# Reshaping a helical minibinder, side chain by side chain

The starting design was a 74-residue minibinder whose three helices lay against a largely hydrophobic, helical face of its target, a glycosyltransferase subfamily 4-like N-terminal domain-containing protein from the Patescibacteria group. All structures and outcomes here were computed, not measured.

Target: MKILLLTPLYPPEISEPAPYIKKLAELLNEKNINTTIITYSLIPEKITGVKIISINKHLPLLLRLSLFTIKLFFESFKTDIIYSQNGASVELPLLIISKFTRKPYIIRKGDALAYEKASQNRYIKNIQRLTFGNAYKIIKETPLKKPELTPFKEVSLEDHSRYKNSWENHSGMLIETFKNAK

Starting binder: DDDDDDDEFDKAFDELLNTENFKKLKKFAEEFKEAYKSGNEENAEILYSKTIKIFFKLFKELEKFFKVTSKFDQ

Folding the sequences together gives this model.
């Protein structure tokens, strides 16, 4: 099974979508699931065995959207399923590609601020409406954060166990969702 | 009124889908699918180079549509 992950943000960026996608890609790769990432992160943190395609976010908007769409277009023929974070910069390329391919895609609604901002701009709102409307499924779940990264709290073995269990449950559910979308 | 905004966007997007550049992209998509299935990497690379220019033109047309409709939302 070959999975294509789309994300505006990816480490070293620190906002929630970035560490989430990297952790997921690491878990999928550990399960021998062929995984590729397309992102705007300028110097993305590497994962051995995972292909990461970086679009230069400093390029003019038209150019970076075009390049993202081009990479998405060609990579989509090599994949079984697309799993995308929300955000207009990946949703618009997805919407366009959906007119050329019947590849199923799933959207994770993990960026609540980007989602709320979409309601304030009619173009972004409509892009989101059309892209979400054609998604196989919308995922809202957010696994627990790594305990060592939670400030002002003493960390126990139980906290580490809950963290690991939350990710095992989440990734297991996603893998089953990917199999059913195929 | 929100329904009217959705209809205007959908009409503009449909107009984009009927442009010559979008029709060319559809043709290139079918050719690339065939080249990928047959393992023809040379033809796939040629199609990649041609496709870059068309995607850029498509996004210029998309930007124009958004600018026209945004004049009503000030």
């Amino acid at each position: 099974m070959k999975i294509l992950l789309l994300t505006p943000l990816y480490p070293p960026e620190i906002s929630e979508p970035a560490p989430y996608i990297k952790k997921l890609a690491e878990l999928l790769n550990e399960k021998n699931i062929n995984t590729t990432i397309i992102t705007y992160s300028l110097i993305p943190e590497k994962i051995t065995g995972v292909k990461i395609i970086s679009i230069n976010k400093h390029l003019p908007l038209l150019l970076r959207l075009s390049l993202f769409t081009i990479k998405l277009f060609f990579e989509s023929f090599k994949t079984d399923i697309i799993y995308s974070q929300n955000g207009a910069s990946v949703e618009l390329p997805l919407l366009i590609i959906s007119k050329f391919t019947r590849k199923p895609y799933i959207i994770r609604k993990g960026d609540a601020l980007a989602y709320e901002k979409a309601s304030q701009n009619r173009y972004i709102k409509n892009i989101q409406r059309l892209t979400f409307g054609n998604a196989y499924k919308i995922i809202k779940e957010t696994p627990l954060k790594k305990p060592e990264l939670t400030p002002f709290k003493e960390v126990s073995l139980e906290d580490h166990s809950r963290y690991k269990n939350s990710w095992e449950n989440h990734s297991g559910m996603l893998i089953e969702t990917f199999k059913n979308a195929k | 009124d929100d329904d009217d905004d959705d209809d205007e966007f959908d009409k503009a997007f449909d107009e984009l889908l009927n442009t010559e550049n979008f029709k060319k992209l559809k043709k290139f998509a079918e050719e690339f699918k065939e080249a990928y299935k047959s393992g023809n990497e040379e033809n796939a690379e040629i199609l990649y180079s041609k496709t870059i220019k068309i995607f850029f033109k498509l996004f210029k047309e998309l930007e124009k549509f958004f600018k026209v409709t945004s004049k009503f939302d000030q």

Helix 1 paired acidic side chains with target Arg122 and Arg129, and set Phe9 and Phe13 against nonpolar surface. Helix 2 covered target Phe73, Phe74, Phe77 and Phe100, while helix 3 ran from target Phe74 past Leu62 to Tyr123.

Each variant was compared with the parent, the best design up to that point. Residues belong to the binder unless marked as the target's.

## 1. Position 13

Incorporating glutamate in place of Phe13 was predicted to reduce affinity. The helix 1 ring had rested on target Leu95 and Lys99. Glutamate formed a salt bridge with that lysine but left the leucine, apparently a poor trade.

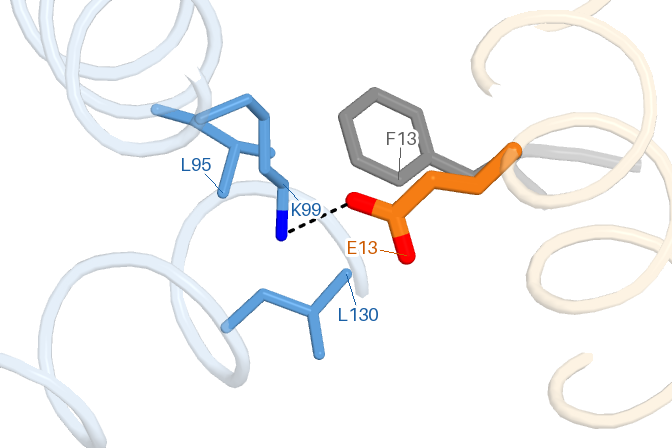
Glutamate in place of Phe13 near target Leu95, Lys99 and Leu130, with the old side chain gray, the new orange and the target blue. In every panel, a dashed line is a polar contact in that particular model; the text counts only contacts that most of the models share.

## 2. Position 8

The variant with histidine in place of Glu8 was modelled as equivalent to the parent. A salt bridge from helix 1 to target Arg122 disappeared, perhaps cheaply because Asp5 also paired with that arginine.

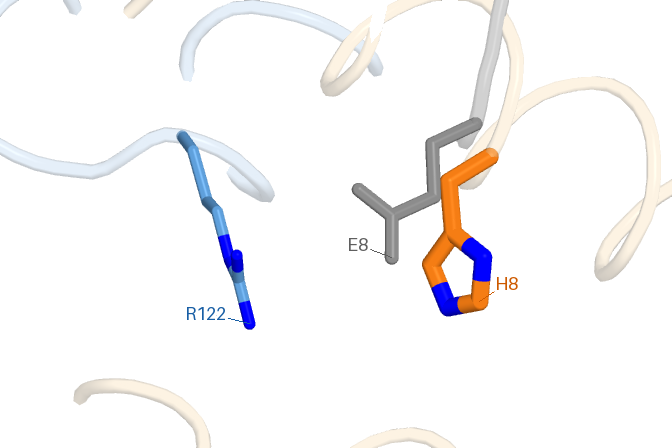
Histidine in place of Glu8, with target Arg122.

## 3. Position 58

Glycine in place of Leu58 seemed to hurt predicted binding. Leucine had only grazed target Ile96, but Phe22 also lost its packing against target Lys99. Glycine may have loosened helix 3.

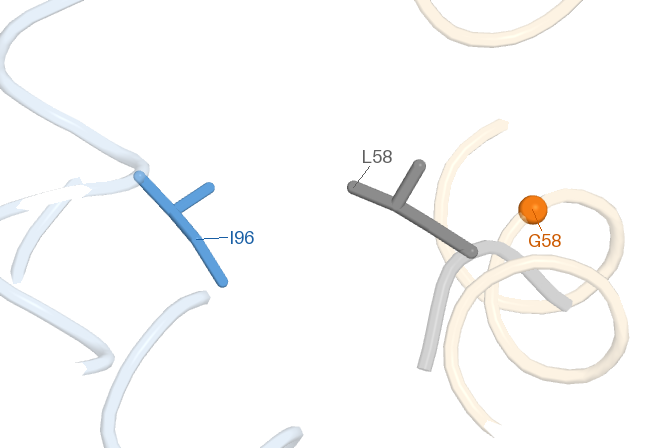
Glycine in place of Leu58, with target Ile96.

## 4. Positions 55 and 69

With tyrosine in place of Phe55 and valine in place of Thr69, binding was expected to weaken. Tyrosine hydrogen-bonded to the backbone of target Ser66 but gave up target Thr69 and Phe73. Valine exchanged hydrogen bonds to target Tyr123 for packing on target Leu92 and Ile127. Either helix 3 change could have been responsible.

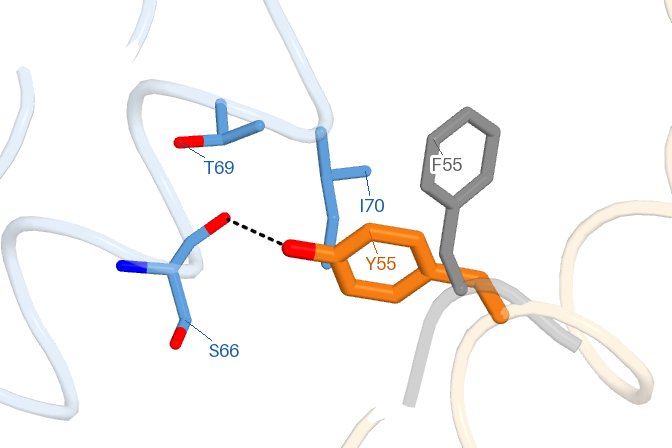
Tyrosine in place of Phe55 near target Ser66, Thr69 and Ile70, with the old binder laid onto the new pose.

## 5. Positions 58 and 60

Incorporating lysine in place of Leu58 and arginine in place of Lys60 lowered predicted affinity. Arginine brushed target Leu62 as before, while Lys58 made no lasting contact. Together with the glycine result, this hinted that Leu58 supported the binder's own fold.

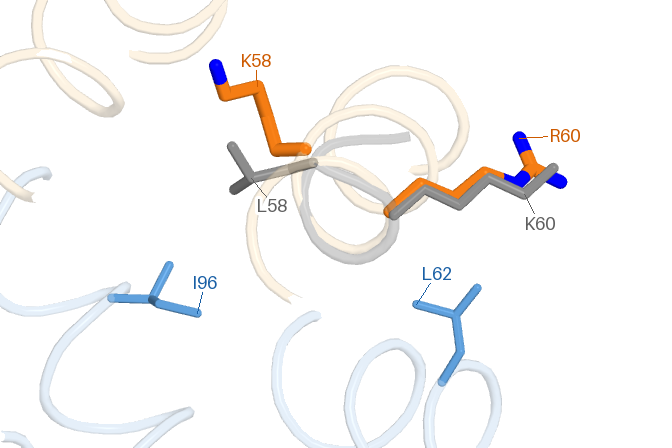
Lysine in place of Leu58 and arginine in place of Lys60, with target Leu62 and Ile96.

## 6. Position 55

The variant with threonine in place of Phe55 was predicted to match the parent. It kept target Thr69 and Ile70 and exchanged target Phe73 for Ser66, so a ring appeared optional here.

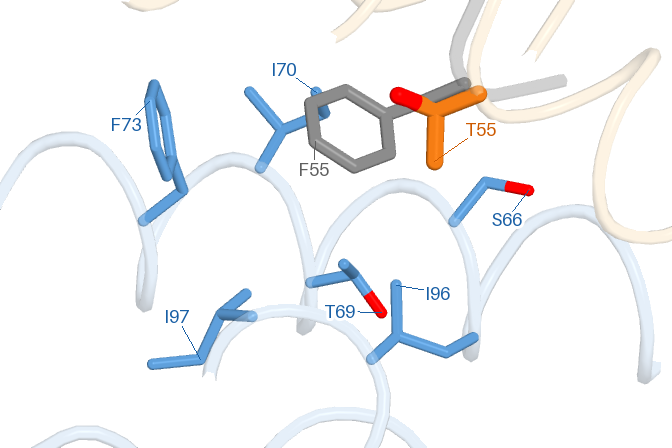
Threonine in place of Phe55, with target Ser66, Thr69, Ile70 and Phe73.

## 7. Positions 8, 9 and 55

Tryptophan in place of Glu8, histidine in place of Phe9 and tyrosine in place of Phe55 seemed to hurt predicted binding badly. The complex could not be modelled reliably, leaving the new contacts unknown. Putting polar histidine where Phe9 had met target Tyr123, Asn126 and Leu130 was one possible cause.

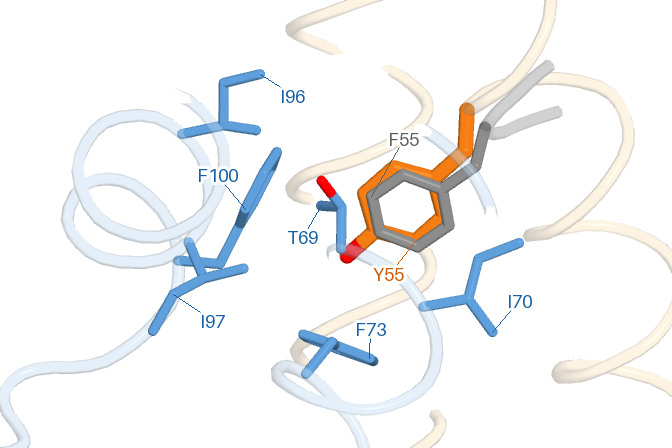
Tyrosine in place of Phe55, with target Thr69, Ile70, Phe73 and Phe100.

## 8. Positions 32 and 56

With valine in place of Phe32 and isoleucine in place of Phe56, binding was expected to hold steady. Valine still reached target Phe74 and Phe77 from helix 2, while Ile56 let go of target Leu62 and Leu63. Neither ring looked essential.

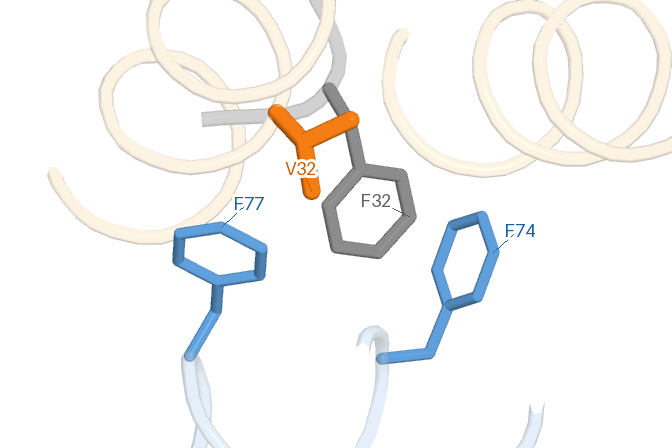
Valine in place of Phe32, with target Phe74 and Phe77.

## 9. Positions 51, 56 and 68

Incorporating isoleucine in place of each of Thr51, Phe56 and Val68 was predicted to boost affinity, making this the new parent. Ile51 offered target Phe73 and Phe74 a fully nonpolar partner where threonine had carried a hydroxyl. Ile56 again lost its contacts, and position 68 shifted from grazing target Tyr123 to grazing target leucines. The better match at 51 was a plausible contributor, though never tested alone.

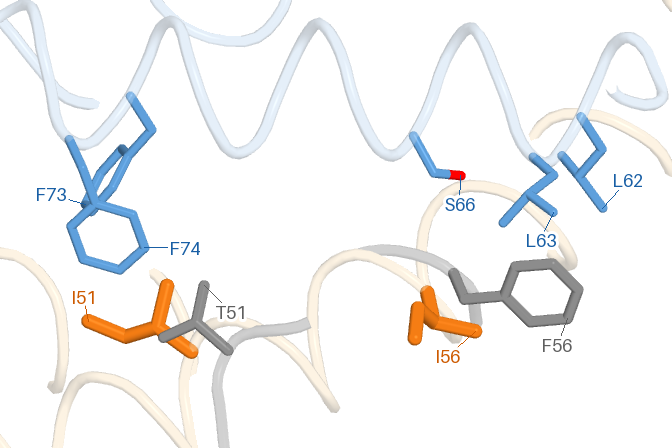
Isoleucine in place of Thr51 and Phe56, with target Leu62, Leu63, Phe73 and Phe74.

## 10. Positions 13 and 25

The variant with tryptophan in place of Phe13 and phenylalanine in place of Leu25 was modelled as level with the parent. Phe25, on helix 2, added target Phe73 to its contact with target Phe100. Trp13 kept target Leu95 but lost target Lys99, so gains and losses may have cancelled.

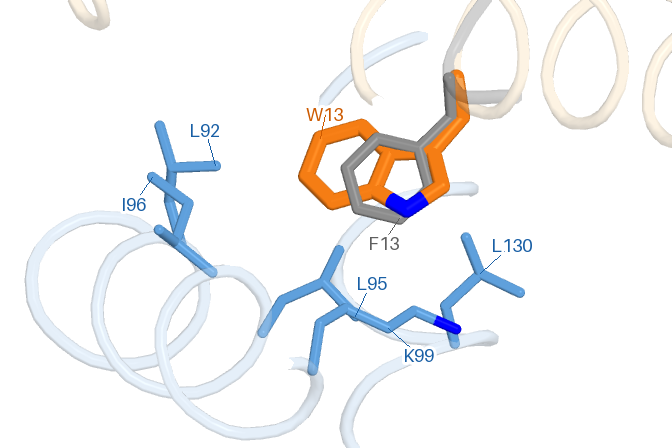
Tryptophan in place of Phe13, with target Leu95, Lys99 and Leu130.

## 11. Positions 13 and 74

Tryptophan in place of Phe13, with asparagine in place of Gln74, seemed to help predicted binding, and both were carried forward. This time the larger ring kept target Leu95 and Lys99 and also reached target Leu130. The terminal asparagine lightly touched target Asp111 and Ala114, where glutamine had no stable contact. Broader packing may have helped, but neither change was isolated.

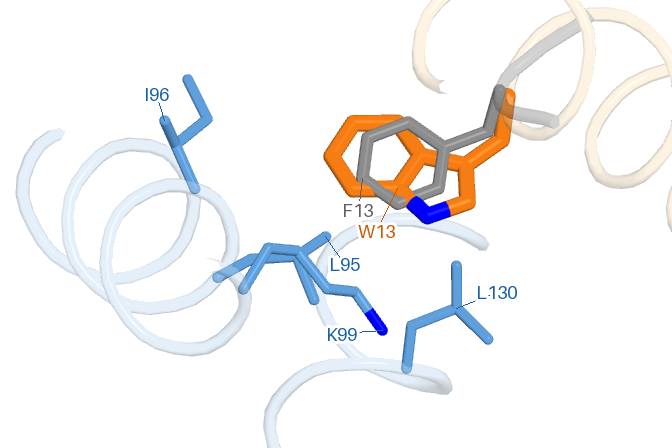
Tryptophan in place of Phe13, with target Leu95, Ile96, Lys99 and Leu130.

## 12. Positions 59 and 71

With histidine in place of Phe59 and serine in place of Lys71, binding was expected to weaken sharply. From helix 3, Phe59 had nestled among target Leu62, Leu65, Ser66, Thr69 and Ile96, and histidine retained only the first. Position 71 stayed marginal, so a polar ring in a mostly greasy site was the likelier culprit.

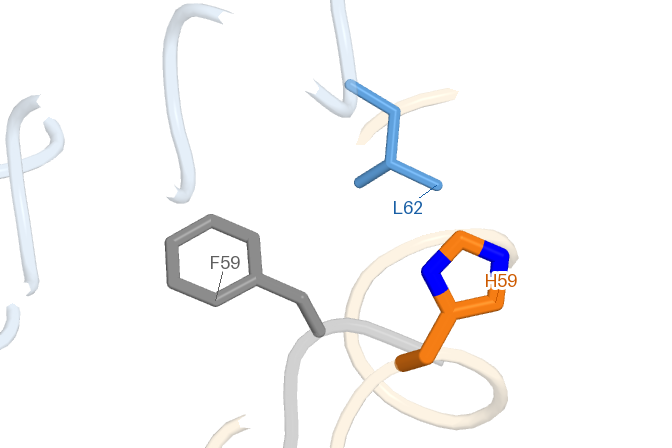
Histidine in place of Phe59 near target Leu62, with the old binder laid onto the new pose.

## 13. Positions 25, 70 and 72

Incorporating phenylalanine in place of Leu25, asparagine in place of Ser70 and tyrosine in place of Phe72 reduced predicted affinity. Phe25 again added target Phe73, while Asn70 lost a hydrogen bond to target Asn121. In the parent, Phe72 on the tail loop had settled into a pocket including target Leu61, Leu65, Ala88 and Ile124. Tyrosine only skimmed that Leu61, perhaps because its hydroxyl resisted burial.

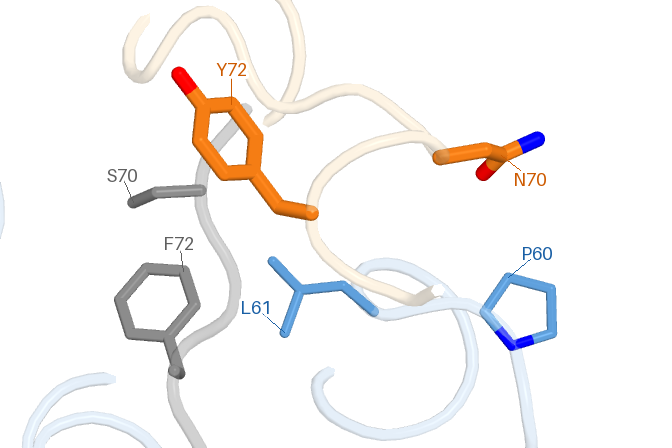
Tyrosine in place of Phe72 and asparagine in place of Ser70 near target Pro60 and Leu61, with the old binder laid onto the new pose.

## 14. Position 70

The variant with threonine in place of Ser70 was computed to bind much like the parent. It too lost the hydrogen bond to target Asn121, suggesting that this bond had not explained the previous decline.

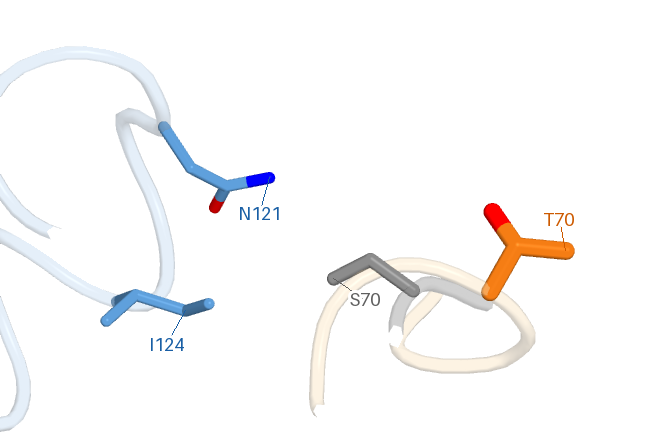
Threonine in place of Ser70, with target Asn121 and Ile124.

## 15. Position 62

Glutamine in place of Leu62 seemed to help predicted binding and joined the parent. This helix 3 position stopped packing on target Leu92. Elsewhere, Asp6 gained a hydrogen bond to target Asn126 and Tyr36 regained target Lys78, while other packing was lost. The contacts did not clearly explain the gain.

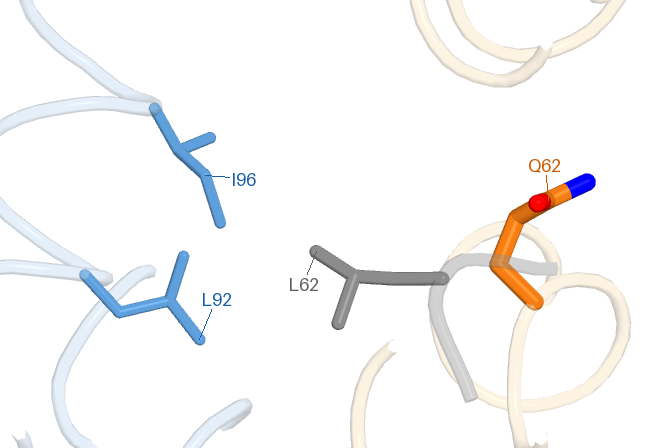
Glutamine in place of Leu62, with target Leu92 and Ile96.

## 16. Positions 59 and 72

With asparagine in place of Phe59 and arginine in place of Phe72, binding was expected to fall steeply. Asparagine replaced extensive packing with a hydrogen bond to target Ser66, and arginine left the tail's pocket. Both hydrophobic sites lost their rings, probably sharing the cost.

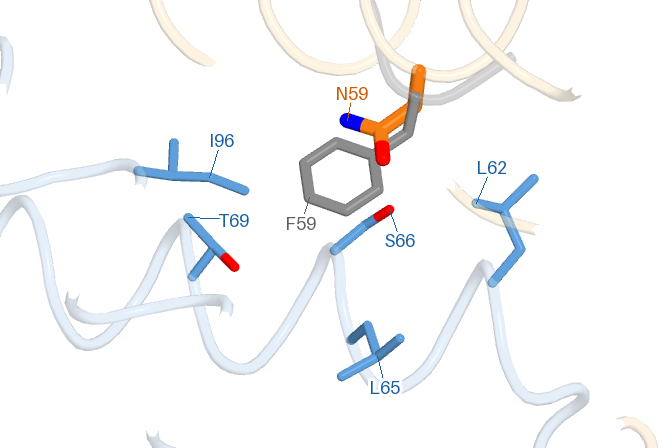
Asparagine in place of Phe59, with target Leu62, Leu65, Ser66, Thr69 and Ile96.

## 17. Position 9

Incorporating leucine in place of Phe9 was predicted to cut affinity severely. The ring had spanned target Tyr123, Asn126, Ile127 and Leu130, whereas leucine reached only the asparagine. Being nonpolar was apparently not enough without the ring's breadth.

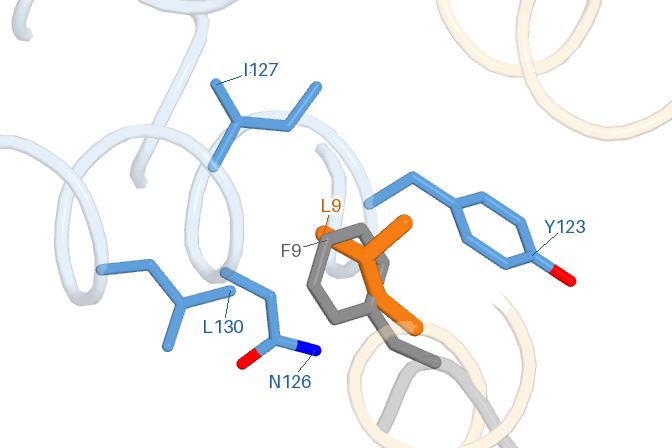
Leucine in place of Phe9, with target Tyr123, Asn126, Ile127 and Leu130.

## What this target wants

Variant 15 was the best overall, predicted to bind far better than the start through a confidently modelled interface. It carried Trp13, Ile51, Ile56, Gln62, Ile68 and Asn74.

Final binder: DDDDDDDEFDKAWDELLNTENFKKLKKFAEEFKEAYKSGNEENAEILYSKIIKIFIKLFKEQEKFFKITSKFDN

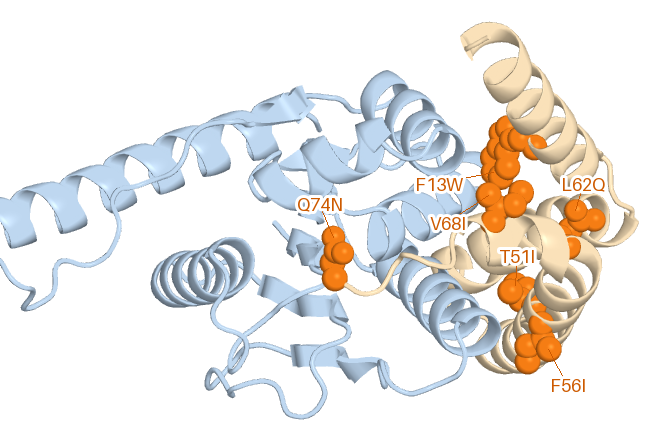
The final complex, with the target pale blue, the binder pale orange and changed side chains as orange spheres.

The predictions favored phenylalanine at three anchors: position 9 against target Tyr123 and Leu130, position 59 between target Leu65 and Ile96, and position 72 beside target Leu61 and Ala88. Only the first was tested alone. They also favored a large aromatic at 13, over target Leu95 and Lys99, and leucine at 58. Isoleucine at 51 suited target Phe73 and Phe74, though its benefit was inferred from a combined change.

Smaller side chains were tolerated at 32, 55 and 56, glutamine was preferred to leucine at 62, and the polar contacts at 8 and 70 looked dispensable. The models argued against shrinking Phe9 or putting polar or charged groups at 13, 58, 59 or 72. At 13 and 59, even a new salt bridge or hydrogen bond did not appear to repay the lost packing.